User: The target is a cytochrome c family protein from Pseudomonadota.

Target sequence: MKRLVFIAGGGAALIGAALYAYTTVSAETDRVVLKDTDPVIVALGASVYEANCASCHGANLEGQANWRSPDEDGRLPAPPHDETGHTWHHDGDTLFRLTKYGTGALIGDPDYASNMPIYEGVLSDEEIIAVLSYIKSTWPDDVRARHDEMENRQ

Starting nanobody, numbered sequentially: QVQLVETGGGLVQAGGSLRLSCVASGGTFSDFIMGWFRQAPGKERDFVAGILVSLGRTYYQDSVKGRFTISRDNAKNTVYLQMNSLKPEDTAVYYCKAITNILGRRRGDSTVWGRGTLVTVSS

This is the structural model for those sequences.
């Protein structure tokens, strides 16, 4: 009985440690990191951006006029995706989740009103990562380096 | 371990055509983002064409649009580059590249290159 309890306890602890390590590793491998230095990913992203993003965020990532102020419907215009906006303030995983699921899902407010589409079921995960990687690739070197540092701390 | 093998290079006259093949082994082919690159003598390796294998979405360098076509055969784990209307400036070593897991946390850790195949376009 004492041997069975120790074996069961020791086995449960080893299984528990393995599950903890697995979930920790899986969670880290599930977090998105942008691939802004890979030309094949960036080129895919440029194609996705032109088709899905440029009409609102600008072909040159400049955003819409008066983007800091709500429009007539109380919704924000499309912000810039260049260094003058706020995109680079967020890590790749946050940007991915915002793009795929929308701001409302991210902040827990299902009534949040936004002019930006939710891309779940419209773009694949690969296409979303590629477009965000393209956007990052356009930023000045110092902005990209600061964003890399933010992602590495996560 | 993913490996890529290019075939189909050779000597061709200007205006001619050539089809390159890249056979992938290992990994899950449908997860790959694949592309062709080329390196002319004394130049850096340049992107030519890419394909998102899962969806078949293709994209191209402007200088090859309308002349080159990238495609896939999922049953053979193969991507192709059909090169038509070849010009002397298309002369290069052509490399196949795969991104085997874009969801990985580390930058660049999922990249695999082939050994390359030489294409020579004579005038």

Model: All structures and binding effects described here are computed, and none is measured.

User: What happens when the binder takes I33V, L52I and I102V together?

Model: The set is predicted to be helpful and becomes the parent. In CDR1, residue 33 trades the target's V40 for I41. In CDR2, I52 still lies against target E126 and E127 and adds L44, while V102 in CDR3 keeps its predecessor's contacts. These nonpolar side chains may fit the target's helices better, but no single change can be credited.

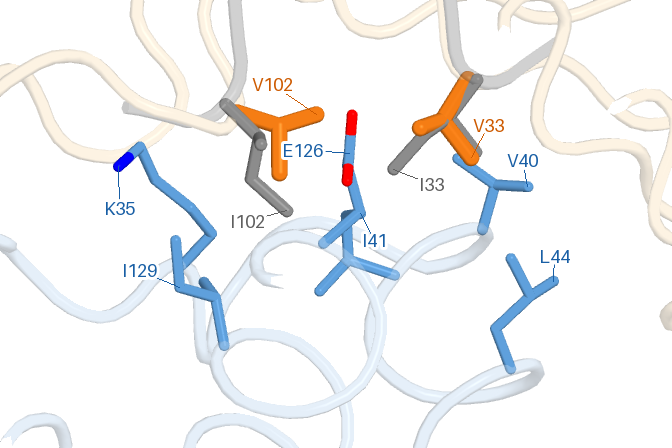
I102V and I33V near target V40, I41 and I129, with old side chains gray, new ones orange and target residues blue. In every panel, a dashed line is a polar contact in that particular model; some don't hold up in repeat predictions, and the text doesn't count them.

User: What about R105Y, in CDR3?

Model: It is far inferior by the score, so the parent stays. The arginine rests against target E28, although close to the like charge of R31. With tyrosine, the complex cannot be modelled reliably, so contacts offer no explanation.

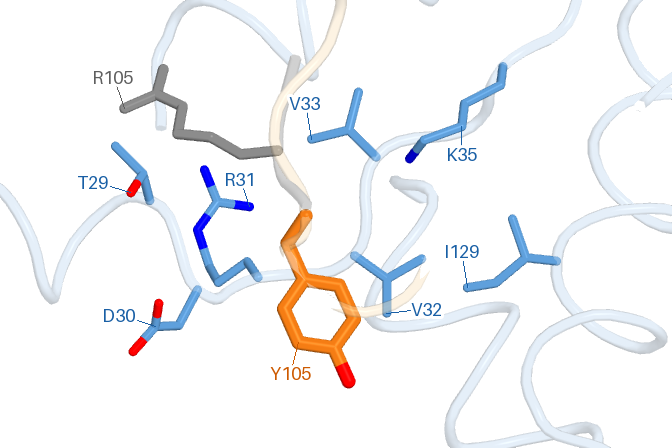
R105Y with target T29, D30 and R31.

User: And K97Y, at the base of CDR3?

Model: This variant is superior by the score and is carried forward. The lysine forms a salt bridge with target D38 and touches P39 and V40, whereas the tyrosine meets only V40. A ring may suit that nonpolar surface enough to offset the lost charge pair.

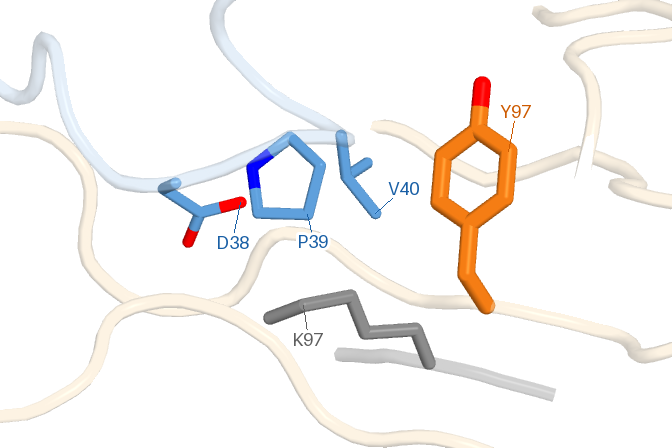
K97Y beside target D38, P39 and V40.

User: How do S54R and T111S fare?

Model: Together they are predicted to be helpful, giving a new parent. In CDR2, S54 has no lasting contact, but arginine forms a salt bridge with target E126. In CDR3, T111 hydrogen-bonds to target D38 and touches V40, while serine only grazes D38. The binder also shifts, bringing its V33 onto target V40 and I41. The new charge pair is a plausible cause, though it is not isolated.

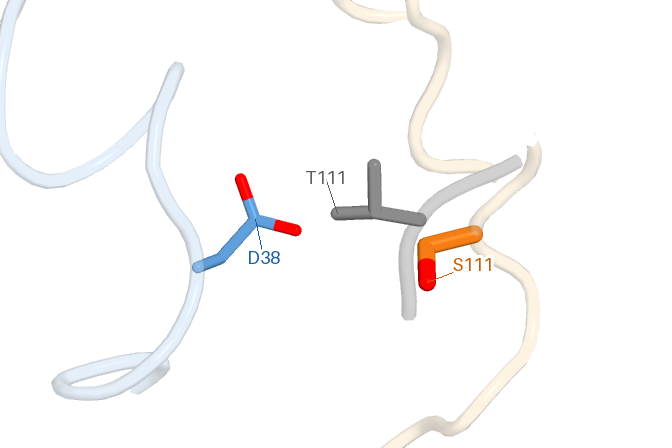
T111S near target D38, with the old binder overlaid on the new pose.

User: What do I52W and Y97F do?

Model: The pair is predicted to be very harmful and is dropped. W52 keeps target E126 and E127 but loses L44. In the current parent, Y97 hydrogen-bonds to target D38 and covers P39 and V40. Phenylalanine lacks the hydroxyl for that bond and meets V40 and L44 instead. Either the bulk at 52 or the missing hydroxyl could be responsible.

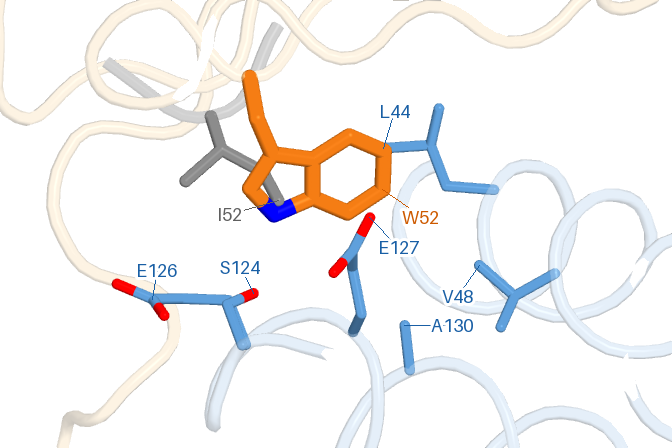
I52W among target L44, E126 and E127.

User: Suppose tryptophan goes in twice, as Y97W and R105W?

Model: By the score, that is far inferior to the parent. W97 retains only target V40. The parent's R105 now hydrogen-bonds to the target's T29 backbone and lies along D30 and R31, but W105 moves to K35, I41, I129 and A130. The binder shifts and its V33 leaves target V40 and I41, so the large rings may be displacing a better arrangement.

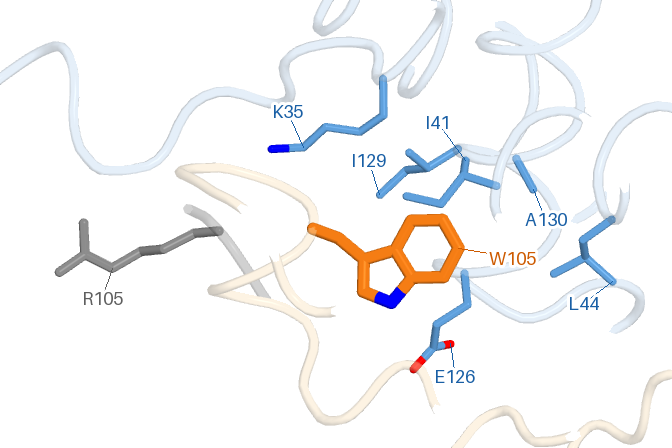
R105W near target K35, I41 and I129, with the old binder overlaid on the new pose.

User: Does G104K, in CDR3, matter?

Model: It is predicted to be harmless but no help, and the parent stays. Glycine just brushes target K35, and lysine finds no lasting partner, probably remaining in solvent.

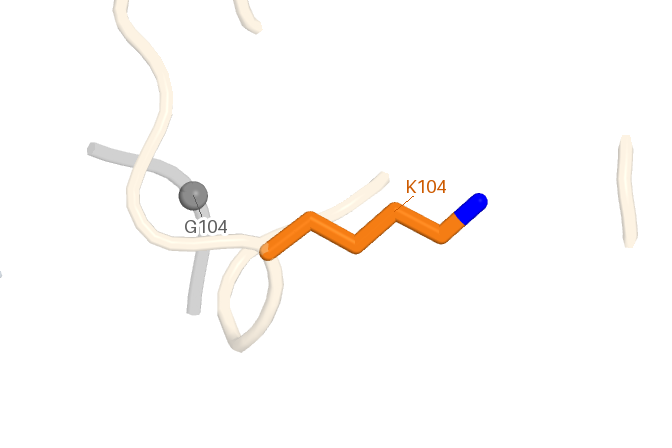
G104K, with no target residue close enough to draw.

User: How about L55R, Y97K and S111R?

Model: The combination is inferior by the score and is not kept. In CDR2, L55 grazes target S124 and E126, and arginine settles against S124. K97 replaces the tyrosine's hydrogen bond to target D38 with a salt bridge, while R111 loses serine's faint touch there. The result agrees with the earlier preference for tyrosine at 97, though the other changes may contribute.

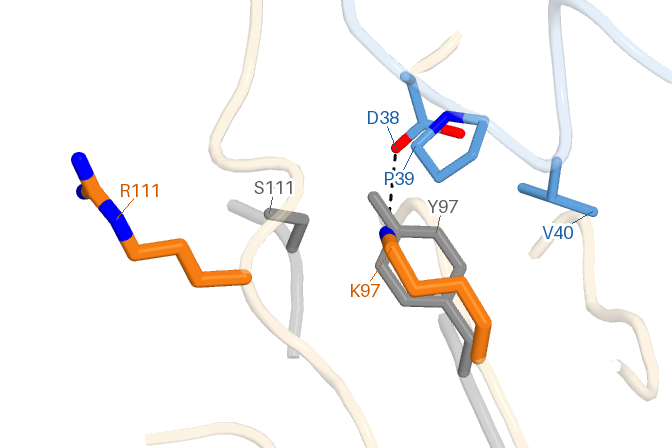
Y97K and S111R near target D38, P39 and V40.

User: And two alanines, G104A and S111A?

Model: These are predicted to be strongly harmful, leaving the parent in place. Residue 104 goes from brushing target K35 to a backbone hydrogen bond with it, and A111 lightly touches D38 and V40. Elsewhere, binder V33 loses target V40 and I41, and binder F37 loses P39. Those losses may matter, but the local contacts do not explain so large an effect.

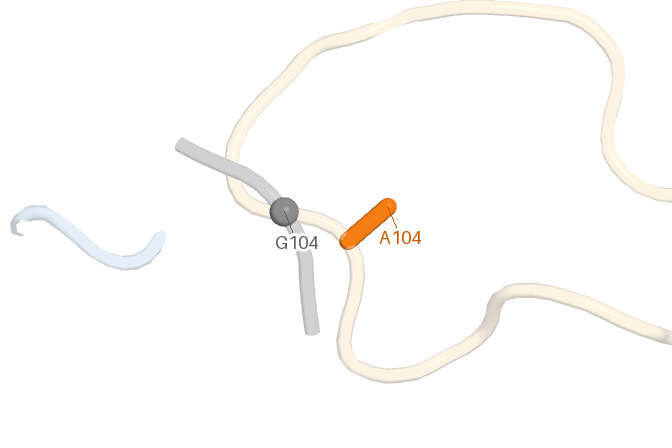
G104A, with no target residue close enough to draw.

User: What comes of V33I, V102L and S111D?

Model: The score puts this variant far below the parent. Residue 33 leaves target V40 and I41 for E126. Residue 102, touching only target I41 in the parent, also reaches K35, E126 and I129 as leucine. D111 puts a negative charge beside target D38, and that repulsion may outweigh the broader packing, though the three effects cannot be separated.

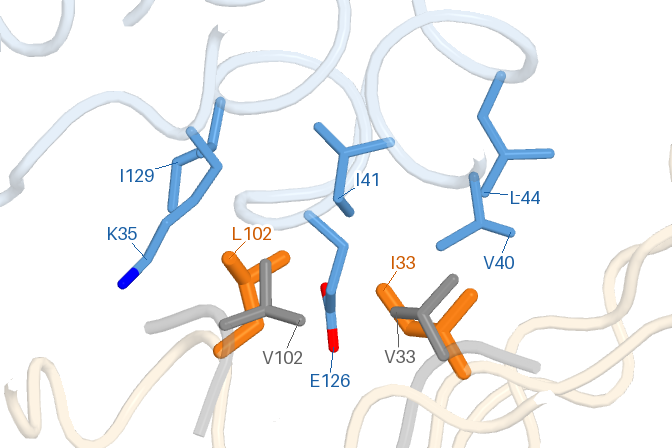
V102L and V33I near target V40, I41, E126 and I129.

User: What of Y59L, L103H and R107M?

Model: A large harmful effect is predicted, and they are discarded. In CDR2, Y59 lies on target L44 and hydrogen-bonds to E127, which leucine cannot do through its side chain. In CDR3, L103 rests against target D125 and E126, while R107 has no stable partner. The variant has no reliable modelled placement, so the cause remains uncertain.

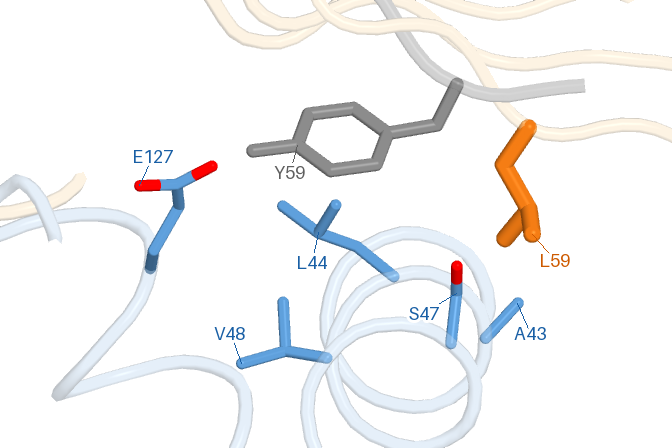
Y59L near target A43, L44 and E127.

User: How does R54Y with Y97L compare?

Model: It proves far inferior by the score, so the parent holds. Y54 touches and hydrogen-bonds to target E126 but cannot form arginine's salt bridge. L97 keeps target P39 and V40 and loses the hydrogen bond to D38. Both changes plausibly weaken pairing with an acidic residue.

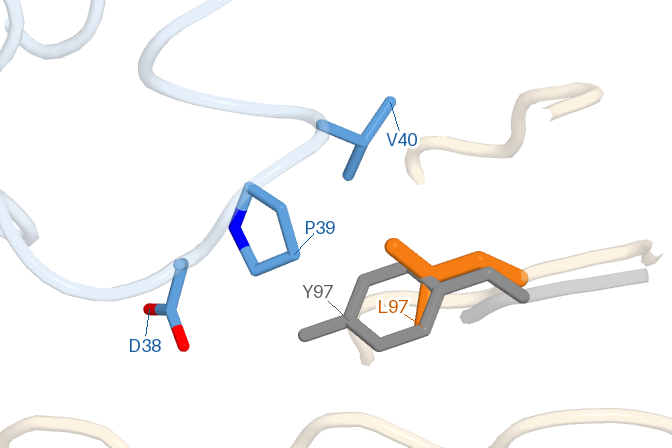
Y97L beside target D38, P39 and V40.

User: What does G108H do in CDR3?

Model: It is predicted to be neutral and is not adopted. Neither residue contacts the target consistently. Binder R105 loses its touch on target R31, with no apparent cost.

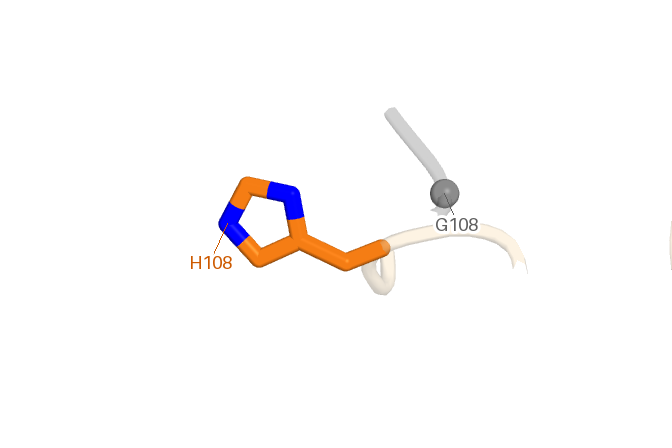
G108H, with no target residue close enough to draw.

User: And V102E?

Model: This single change is predicted to be very harmful and is rejected. Valine sits against target I41, whereas glutamate finds no lasting contact. The binder shifts, pulling its V33 and F37 off target V40, I41 and P39. A charge is probably hard to accommodate beside nonpolar I41, especially with acidic E126 in the neighborhood.

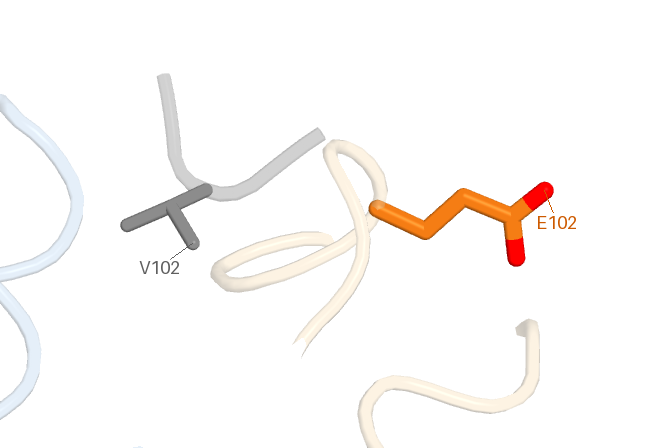
V102E, with the old binder overlaid on the new pose and no target residue close enough to draw.

User: What about G108S?

Model: It comes out about level by the score, and the parent stays. Serine, like glycine and histidine, has no steady target partner here, which suggests a tolerant position.

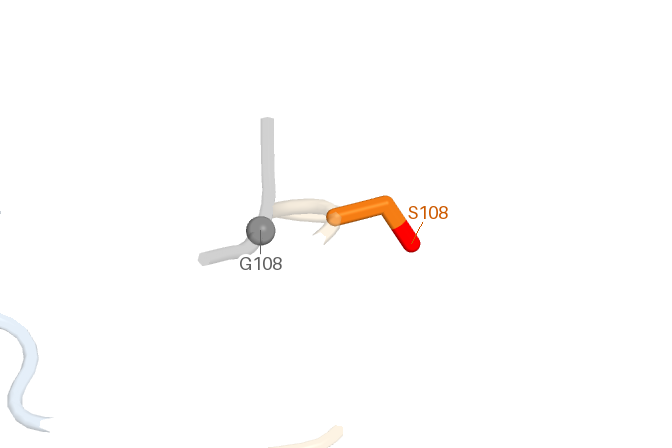
G108S, with no target residue close enough to draw.

User: Which design is best overall?

Model: The one carrying I33V, L52I, S54R, K97Y, I102V and T111S. It is far superior to the start by the score, and its interface is predicted with confidence.

Final sequence: QVQLVETGGGLVQAGGSLRLSCVASGGTFSDFVMGWFRQAPGKERDFVAGIIVRLGRTYYQDSVKGRFTISRDNAKNTVYLQMNSLKPEDTAVYYCYAITNVLGRRRGDSSVWGRGTLVTVSS

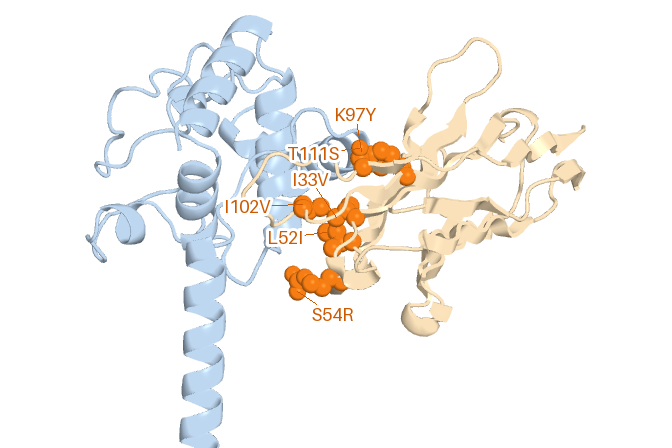
The final complex, with the target pale blue, the binder pale orange and side chains that differ from the start as orange spheres.

User: What does this target want from a binder?

Model: The predictions favor nonpolar cover for the target's P39, V40, I41, A43 and L44. Compact aliphatic residues at binder positions 33, 52, 99 and 102 supply it, along with framework F37, F47 and W113. They also favor polar partners for the surrounding acids: binder Y97 for target D38, R54 for E126, and R57 and Y59 for E127. Tyrosine seems apt at 97 and 59 because it both packs and hydrogen-bonds. Arginine is favored at binder position 105, along the target's T29 to R31.

The clearest things to avoid in the binder are glutamate at 102 and tyrosine at 105. Tryptophan at 52, 97 or 105 and aspartate at 111 are suspect, though seen only in combinations. Binder position 108 tolerates histidine or serine, and 104 tolerates lysine, without predicted gain.